Student: The nanobody covers a surface made mostly of loops, with a little helix, on the 1,6-anhydro-N-acetylmuramyl-L-alanine amidase AmpD.

The target sequence is: MQFDPQSGWCQGVSHCPSPNFNARPEGTLVSLLVIHNISLPPGQFGTGKVQCFFQNRLDANEHPYFESIAAMTVSAHFLIERDGSVFQFVSCNERAWHAGVSLFDGRDNCNDFSIGIELEGTDDEPYSDAQYAALGELARQLLSAYPGITADRIRGHSDIAPGRKTDPGPAFDWPRFLASLDSPKESA

The starting nanobody, numbered sequentially along its chain, is: QLQLVESGGGLVQAGGSLRLSCTASGRFTEMGWFRQGPGKEREFVALIDSIGGSTYYADSVKGRFTISRDNAKNTLYLQMNSLKSEDTAVYYCAAETRWREGPGDDVYWGKGTRVTVSS

Modelled complex:
């Protein structure tokens, strides 16, 4: 994969444009990376339903859980499925709708200045080796393109919405992920 | 156009109680309370999820504050009991709209209501 900071789109991944975005506030620098999890239906993987959800195509009648969420307009910038397949829905230069009511570093409305990555998963099930490999590669490129995202500005959804959200959950191996971002290991 | 209007702030003695209200003009998926004390950063207080009806609280207010919602009046409440001087702050209502037929913006904030707890 190759991230293009001018367009805010990653080449070599699947593009699934979502209508659920708007412009970031004028002059806003991207300075936060937020890790989420999602599975639709809950606990089920590889269904294609997350893409449907972010594109406003989720069929409310297909599952009882979908009845409660199908009318929502939400998105993230990326989804990483269990096999490591990466999907992008929104330009990283645009504001995706992933954080909700949130607070970080004294600022509200974290959608304004963040990039959201969804890992297909649950709080309690280990994420795959393929997901960590894809996440590490994607995150290294995003940190290079957006120098305002420092190591201490990479958070779980639970960190910016404390007491409200639990993802990416205790199954997410933060030490493993953060170690993969060590820039001195690059051969150039 | 979505609007949030807070009310119910005032001066109260330590150990006392107040009830804050936030009236909304539209549909929300989540509503909550935040506060900003003198010289401090804005912090989370409590939130209610309209989808599941679940409630969430900051550790500093658990057991003392209760968030509730009256859907018929489209009003959010915060019952604040056993108030302490550190609860002195401007309290803000916040709400999220993620409905397909909503106004398009995803988070709205009220102008705040002042609570002063005297020792």
């Amino acid at each position: 994969m190759q991230f293009d900071p001018q367009s805010g789109w990653c080449q070599g991944v699947s593009h699934c444009p979502s209508p659920n975005f708007n412009a970031r506030p004028e002059g806003t620098l991207v300075s936060l990376l937020v890790i989420h999890n999602i599975s639709l239906p809950p606990g089920q993987f590889g269904t294609g339903k997350v893409q449907c959800f972010f594109q406003n195509r989720l069929d409310a009648n297909e599952h009882p859980y979908f009845e409660s969420i199908a009318a929502m307009t939400v998105s993230a910038h990326f989804l990483i499925e269990r096999d490591g397949s990466v999907f992008q829905f929104v330009s990283c230069n645009e504001r995706a709708w992933h954080a909700g009511v949130s607070l970080f570093d004294g600022r509200d409305n974290c959608n304004d200045f963040s990039i959201g990555i969804e890992l297909e998963g649950t709080d309690d099930e280990p994420y795959s080796d393929a997901q960590y490999a894809a996440l590490g590669e994607l995150a290294r490129q995003l940190l290079s393109a957006y120098p305002g995202i420092t190591a201490d500005r990479i958070r779980g959804h639970s960190d910016i919405a404390p007491g409200r959200k639990t993802d990416p959950g205790p199954a997410f191996d933060w030490p493993r992920f953060l170690a993969s971002l060590d820039s001195p290991k690059e051969s150039a | 156009q979505l609007q949030l209007v807070e009310s119910g702030g005032g001066l109260v003695q330590a150990g006392g109680s107040l009830r804050l209200s936030c009236t909304a003009s539209g549909r929300f998926t989540e509503m909550g309370w935040f506060r900003q004390g003198p010289g401090k950063e804005r912090e989370f207080v409590a939130l209610i999820d309209s989808i599941g009806g679940s409630t969430y609280y900051a550790d500093s207010v658990k057991g003392r504050f209760t968030i509730s919602r009256d859907n018929a009046k489209n009003t959010l409440y915060l019952q604040m009991n056993s108030l302490k001087s550190e609860d002195t702050a401007v309290y803000y209502c916040a709400a999220e709209t993620r409905w397909r037929e909503g106004p398009g913006d995803d988070v709205y904030w009220g102008k705040g209501t002042r609570v002063t707890v005297s020792s």

How do they meet?

Tutor: All structures and binding outcomes here are computed predictions, not measurements. Binder residues 98 to 100 lie along target residues 70 to 74, while binder F34 and V107 cover target V101. Binder E30, R42 and D106 form salt bridges with target R164, D108 and R95, respectively. Each variant is built from and compared with the best design so far, the reference.

Student: Are G to F at position 52 and T to N at position 97 likely to hurt the interaction?

Tutor: No, they are predicted to help. Binder G52 has no stable contact, whereas F52 rests against target Y65 and S68. Position 97 makes no lasting contact either way. The added aromatic packing is a plausible cause, though neither substitution is isolated. This becomes the reference.

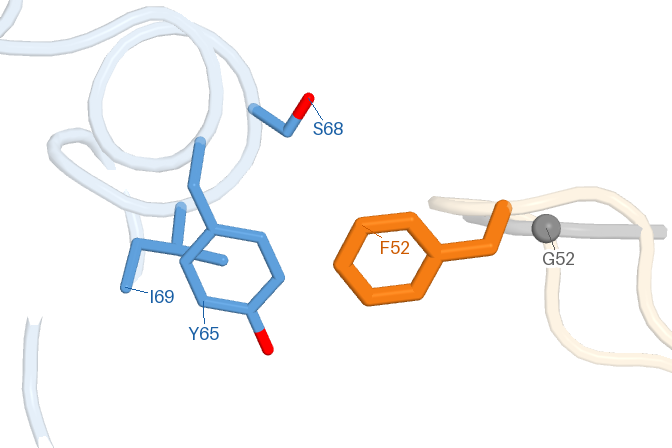
G to F at position 52 near target Y65, S68 and I69, with the old side chain gray, the new one orange and target residues blue. The close-ups each come from a single predicted structure, whose polar contacts are dashed; some don't hold up in repeat predictions, and the text doesn't count them.

Student: Do Y to F at position 56 and A to E at position 94 make a stronger or weaker binder?

Tutor: A much weaker one, as modelled. Binder F56 keeps the tyrosine's contacts with target G163 and R164. Binder E94 presses against target V101, which alanine only grazed, and binder V107 loses its contact there. A carboxylate beside that hydrophobic side chain may be costly.

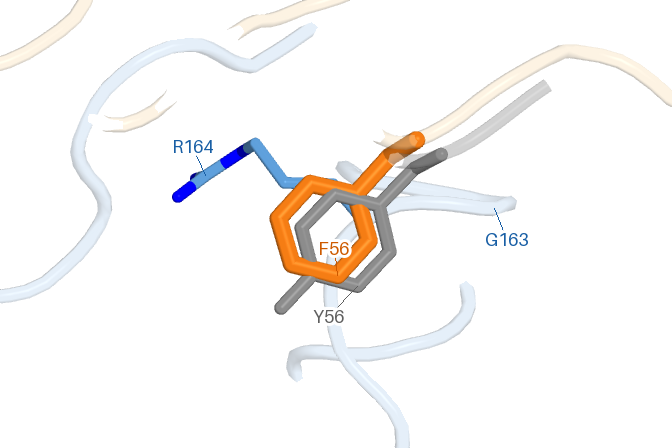
Y to F at position 56, beside target G163 and R164.

Student: After R to V at position 98, E to P at 101 and D to T at 106, how well does it bind?

Tutor: About as well as before, by prediction. Binder V98 preserves the packing against target M72 and V74 and the backbone hydrogen bonds with T73, suggesting that arginine's charge is dispensable. Binder P101 and T106 only brush the target.

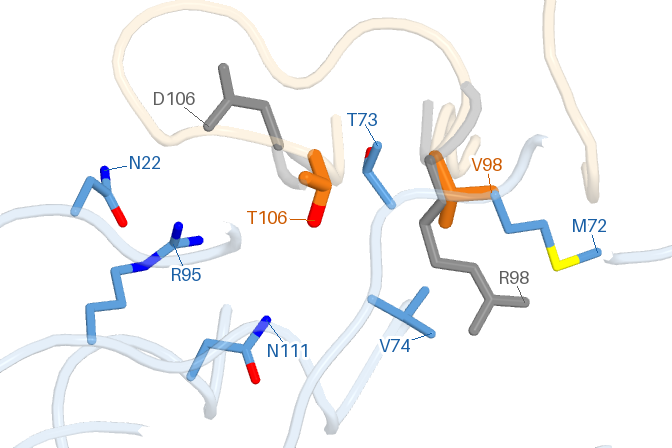
R to V at position 98 and D to T at 106, with target M72, T73, V74 and R95.

Student: Should V to H at position 107 bind worse than the reference?

Tutor: Yes, it is predicted to. Histidine keeps valine's contacts with target V101 and N109 and adds hydrogen bonds to the backbone of target G100 and V101. Those bonds may not repay the cost of stripping water from a larger, more polar side chain.

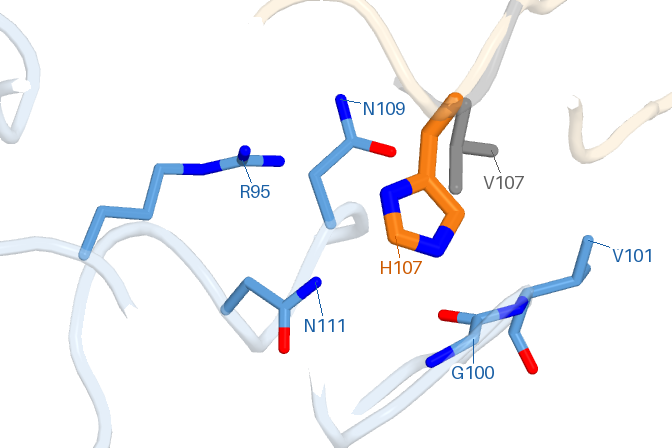
V to H at position 107, near target G100, V101 and N109.

Student: Is the variant with R to W at position 100 tighter or looser?

Tutor: Looser, in the prediction. Arginine lies against target A71 and T73 and hydrogen-bonds with the backbone of A70 and A71. Tryptophan merely skims target T73, so the rigid ring seems a poor replacement for a flexible hydrogen-bond donor.

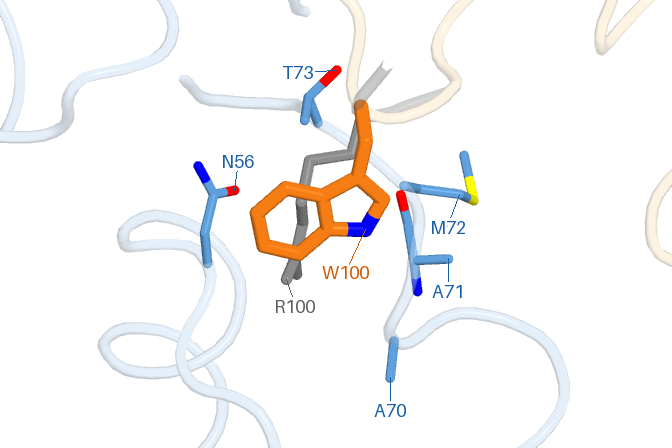
R to W at position 100, near target A70, A71 and T73.

Student: Would R to V at position 98 with D to N at 105 hurt?

Tutor: No, predicted binding stays about the same. Binder V98 again retains arginine's contacts. Binder N105 keeps aspartate's contacts with target R95 and W97 and adds a hydrogen bond to the target T73 backbone, while binder W99 loses target M72. The reference stays.

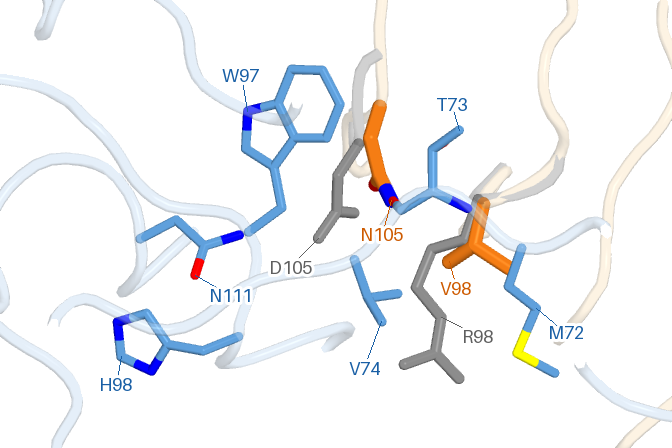
R to V at position 98 and D to N at 105, with target M72, T73 and W97.

Student: Which describes L to G at position 47, I to L at 51 and R to T at 100: stronger or weaker?

Tutor: Weaker, as computed. All three lose packing: position 47 against target R164, 51 against target S68 and M72, and 100 against target A71 and T73. Arginine's hydrogen bonds also disappear. Any of these losses could contribute.

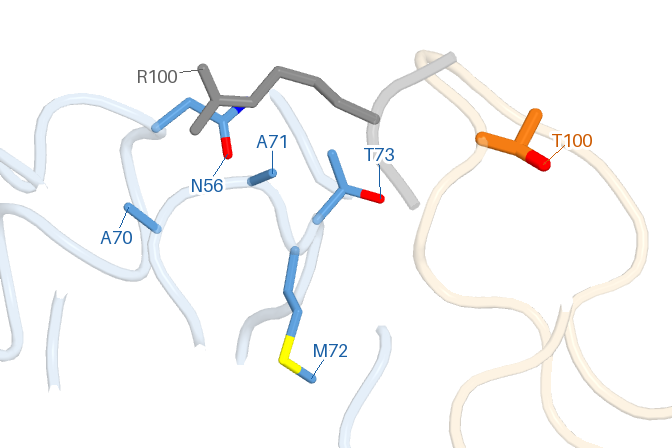
R to T at position 100, near target A70, A71 and T73.

Student: How well does it bind after G to D at position 53?

Tutor: Better than before, the prediction says. Neither residue holds a contact with the target. Binder R42 gains packing against target D108 elsewhere, but the contacts do not clearly explain the improvement. This becomes the reference.

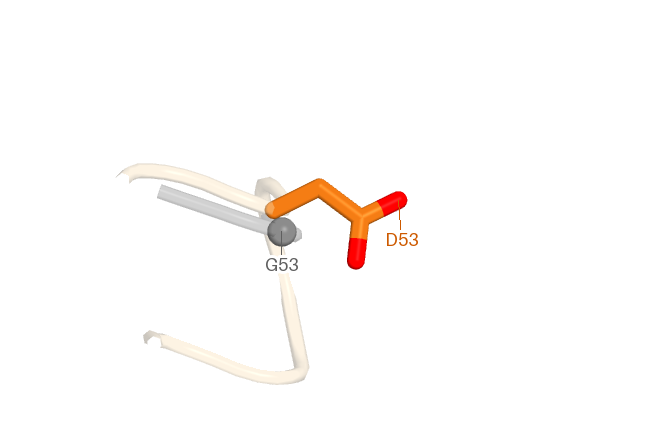
G to D at position 53, with no target residue close enough to draw.

Student: Should R to P at position 98, W to S at 99 and R to L at 100 bind worse?

Tutor: Yes, far worse by prediction, with no reliable placement on the target. The original residues grip target A71 through V74. Proline lacks a backbone hydrogen-bond donor and serine offers little packing surface, so that grip may fail, although the new contacts are unknown.

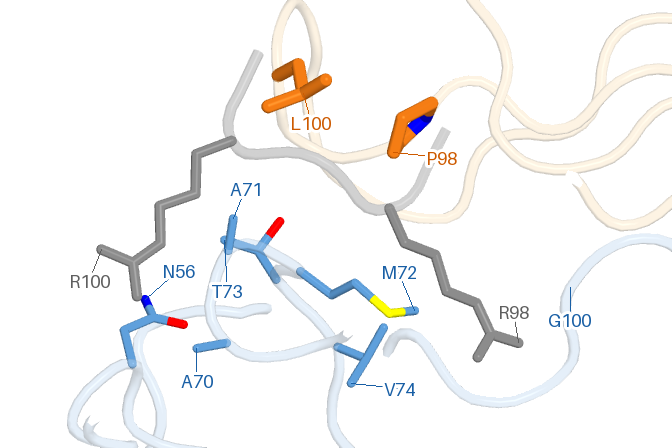
R to P at position 98 and R to L at 100, with target A71, M72, T73 and V74.

Student: Does Y to S at position 56 make it tighter or looser?

Tutor: Neither; predicted affinity roughly matches the reference. The ring's packing against target G163 and R164 gives way to a hydrogen bond to the G163 backbone, perhaps an even trade. The reference keeps tyrosine.

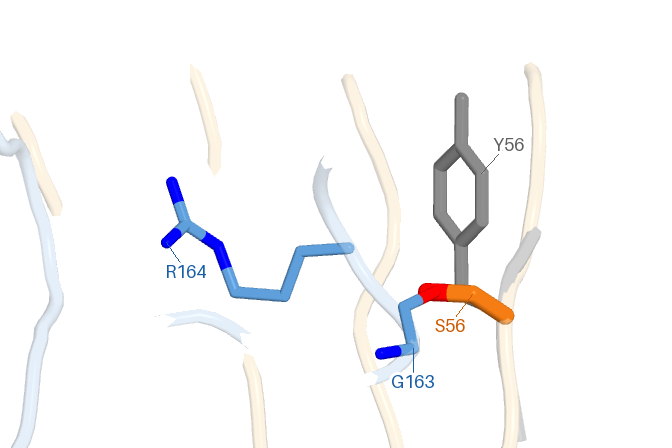
Y to S at position 56, beside target G163 and R164.

Student: Are I to T at position 51, E to H at 96 and R to I at 100 likely to hurt?

Tutor: Yes, predicted binding falls sharply. In the reference, binder I51 meets target S68 and M72, binder E96 meets target G100, and binder R100 hydrogen-bonds with target N56 and A71. The variant's position is too uncertain to read contacts from, though losing R100 fits the earlier setbacks.

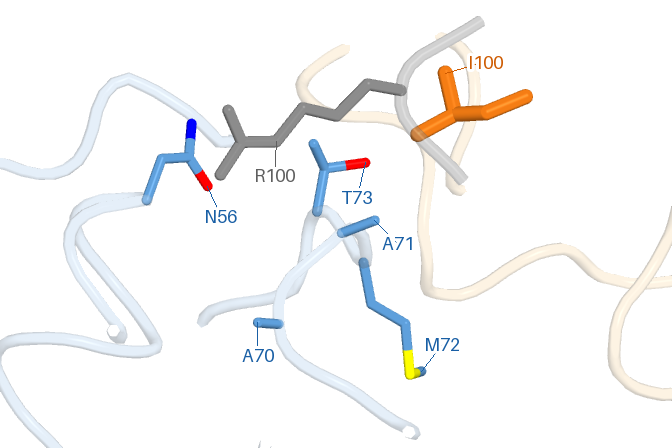
R to I at position 100, laid onto the reference's pose near target N56, A71 and T73.

Student: With I to V at position 51, E to L at 96 and W to L at 99, is it stronger or weaker?

Tutor: Neither; it is expected to bind about equally. Binder V51 keeps target M72 but loses S68, binder L96 adds target V101, and binder L99 keeps target A71 while exchanging M72 packing for a backbone hydrogen bond to T73. Gains and losses may cancel.

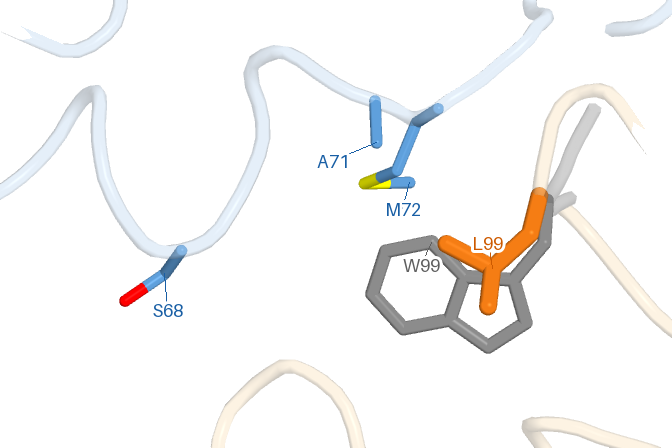
W to L at position 99, near target S68, A71 and M72.

Student: After R to V at position 98, W to L at 99 and D to N at 105, how does it bind?

Tutor: Better than before, as modelled. The smaller V98 and L99 of the binder still cover target M72 and A71. Binder D105 only grazed the target, whereas N105 lies against target W97 and hydrogen-bonds with R95 and the T73 backbone. Unlike aspartate, its side chain can donate to a backbone carbonyl. Each substitution has appeared in a neutral variant, so the combination or its background may matter. This becomes the reference.

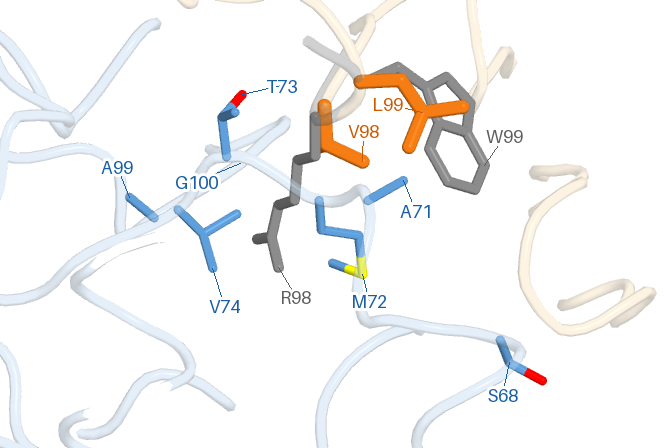
R to V at position 98 and W to L at 99, with target A71, M72 and T73.

Student: Should I to Y at position 51, N to Y at 105 and V to W at 107 bind worse?

Tutor: Yes, it is predicted to be far worse, and no dependable arrangement emerges. Binder I51 had only glancing contacts, but binder N105 fitted against target W97 and binder V107 against target G100 and V101. Large rings may crowd these sites.

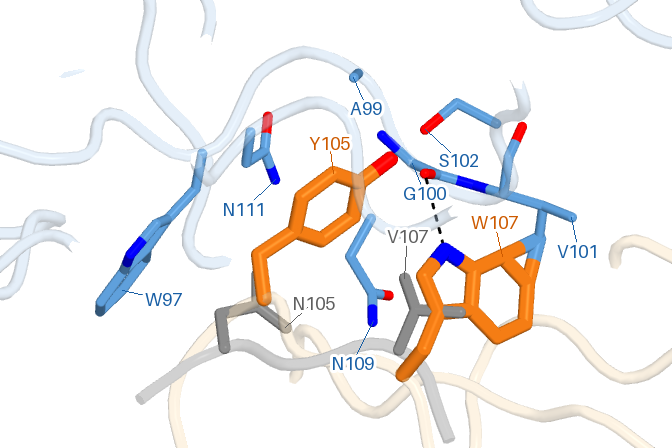
N to Y at position 105 and V to W at 107, with target W97, V101 and N109.

Student: Is the variant with P to A at position 103, G to F at 104 and N to L at 105 tighter or looser?

Tutor: Looser, by prediction. Positions 103 and 104 lose their faint contacts with target N22 and W97. Binder L105 keeps target R95 and W97, but its side chain cannot hydrogen-bond to T73. That loss, or a changed loop shape without proline and glycine, could be responsible.

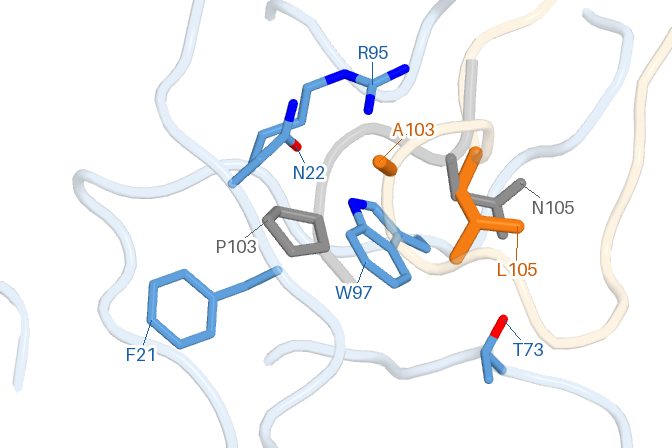
N to L at position 105 and P to A at 103, with target N22, T73, R95 and W97.

Student: Would F to L at position 52, P to L at 103 and D to T at 106 hurt?

Tutor: No, computed binding is about the same. Binder L52 has less contact with target Y65 and I69, binder L103 has no stable partner, and binder T106 gives up the salt bridge to target R95. New contacts, including binder I51 against target M72, may compensate.

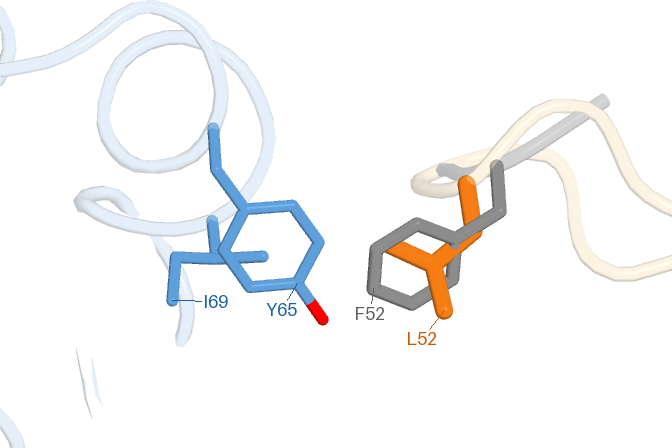
F to L at position 52, beside target Y65 and I69.

Student: Do Y to S at position 56, A to S at 95 and G to A at 104 make it stronger or weaker?

Tutor: Weaker, in the prediction. Binder S56 again trades packing for a hydrogen bond to target G163, binder S95 now brushes target V101, and binder A104 meets target W97 more fully. These contacts offer no clear explanation. Since S56 alone was neutral, I suspect the other substitutions or the combination.

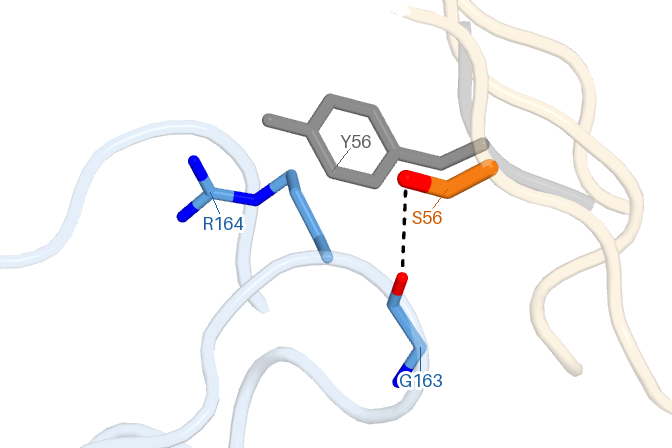
Y to S at position 56, with target G163 and R164.

Student: Should I to H at position 51, R to T at 100 and V to Q at 107 bind worse?

Tutor: Yes, far worse, as modelled. Yet binder H51 gains a hydrogen bond with target S68, binder T100 shifts its bond from target T73 to A71, and binder Q107 adds bonds to target G100 and S102. Meanwhile, binder W109 loses target V101 and N109. Burying polar groups and disturbing that tryptophan may outweigh the new bonds.

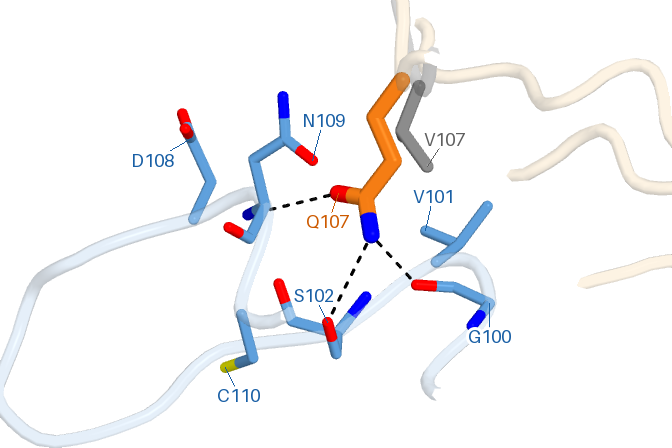
V to Q at position 107, near target G100, V101, S102 and N109.

Student: Which design is best overall?

Tutor: The one carrying G to F at position 52, G to D at 53, T to N at 97, R to V at 98, W to L at 99 and D to N at 105. It is predicted to bind far better than the start, with a confidently modelled interface.

Its sequence is: QLQLVESGGGLVQAGGSLRLSCTASGRFTEMGWFRQGPGKEREFVALIDSIFDSTYYADSVKGRFTISRDNAKNTLYLQMNSLKSEDTAVYYCAAENVLREGPGNDVYWGKGTRVTVSS

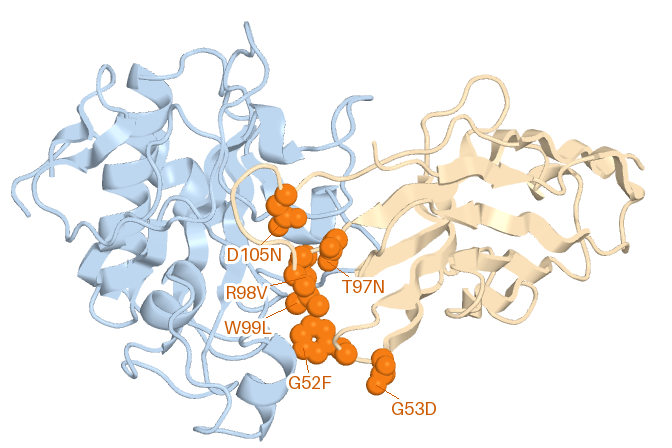
The final complex, with the target pale blue, the binder pale orange and side chains that differ from the start as orange spheres.

Student: What does this target want from a binder?

Tutor: The predictions favor backbone hydrogen bonds from binder positions 98 and 100 to target T73, with modest hydrophobic side chains sufficient at 98 and 99. They favor arginine at 100, since every variant replacing it fares worse. Asparagine suits 105, linking target T73, R95 and W97. A hydrophobic residue at 52 appears to suit the helix around target Y65, and aspartate at 53 helps for unclear reasons.

Binder F34, V107 and W109 cover the hydrophobic patch at target V101 and L103. Salt bridges to target R164, D108 and R95 complete the interface, though the last appears replaceable. The predictions argue against polar or bulky replacements at 107 and, less certainly because they come with other substitutions, against a charge at 94, proline at 98 or losing glycine at 104. Extra hydrogen bonds alone do not ensure better predicted binding.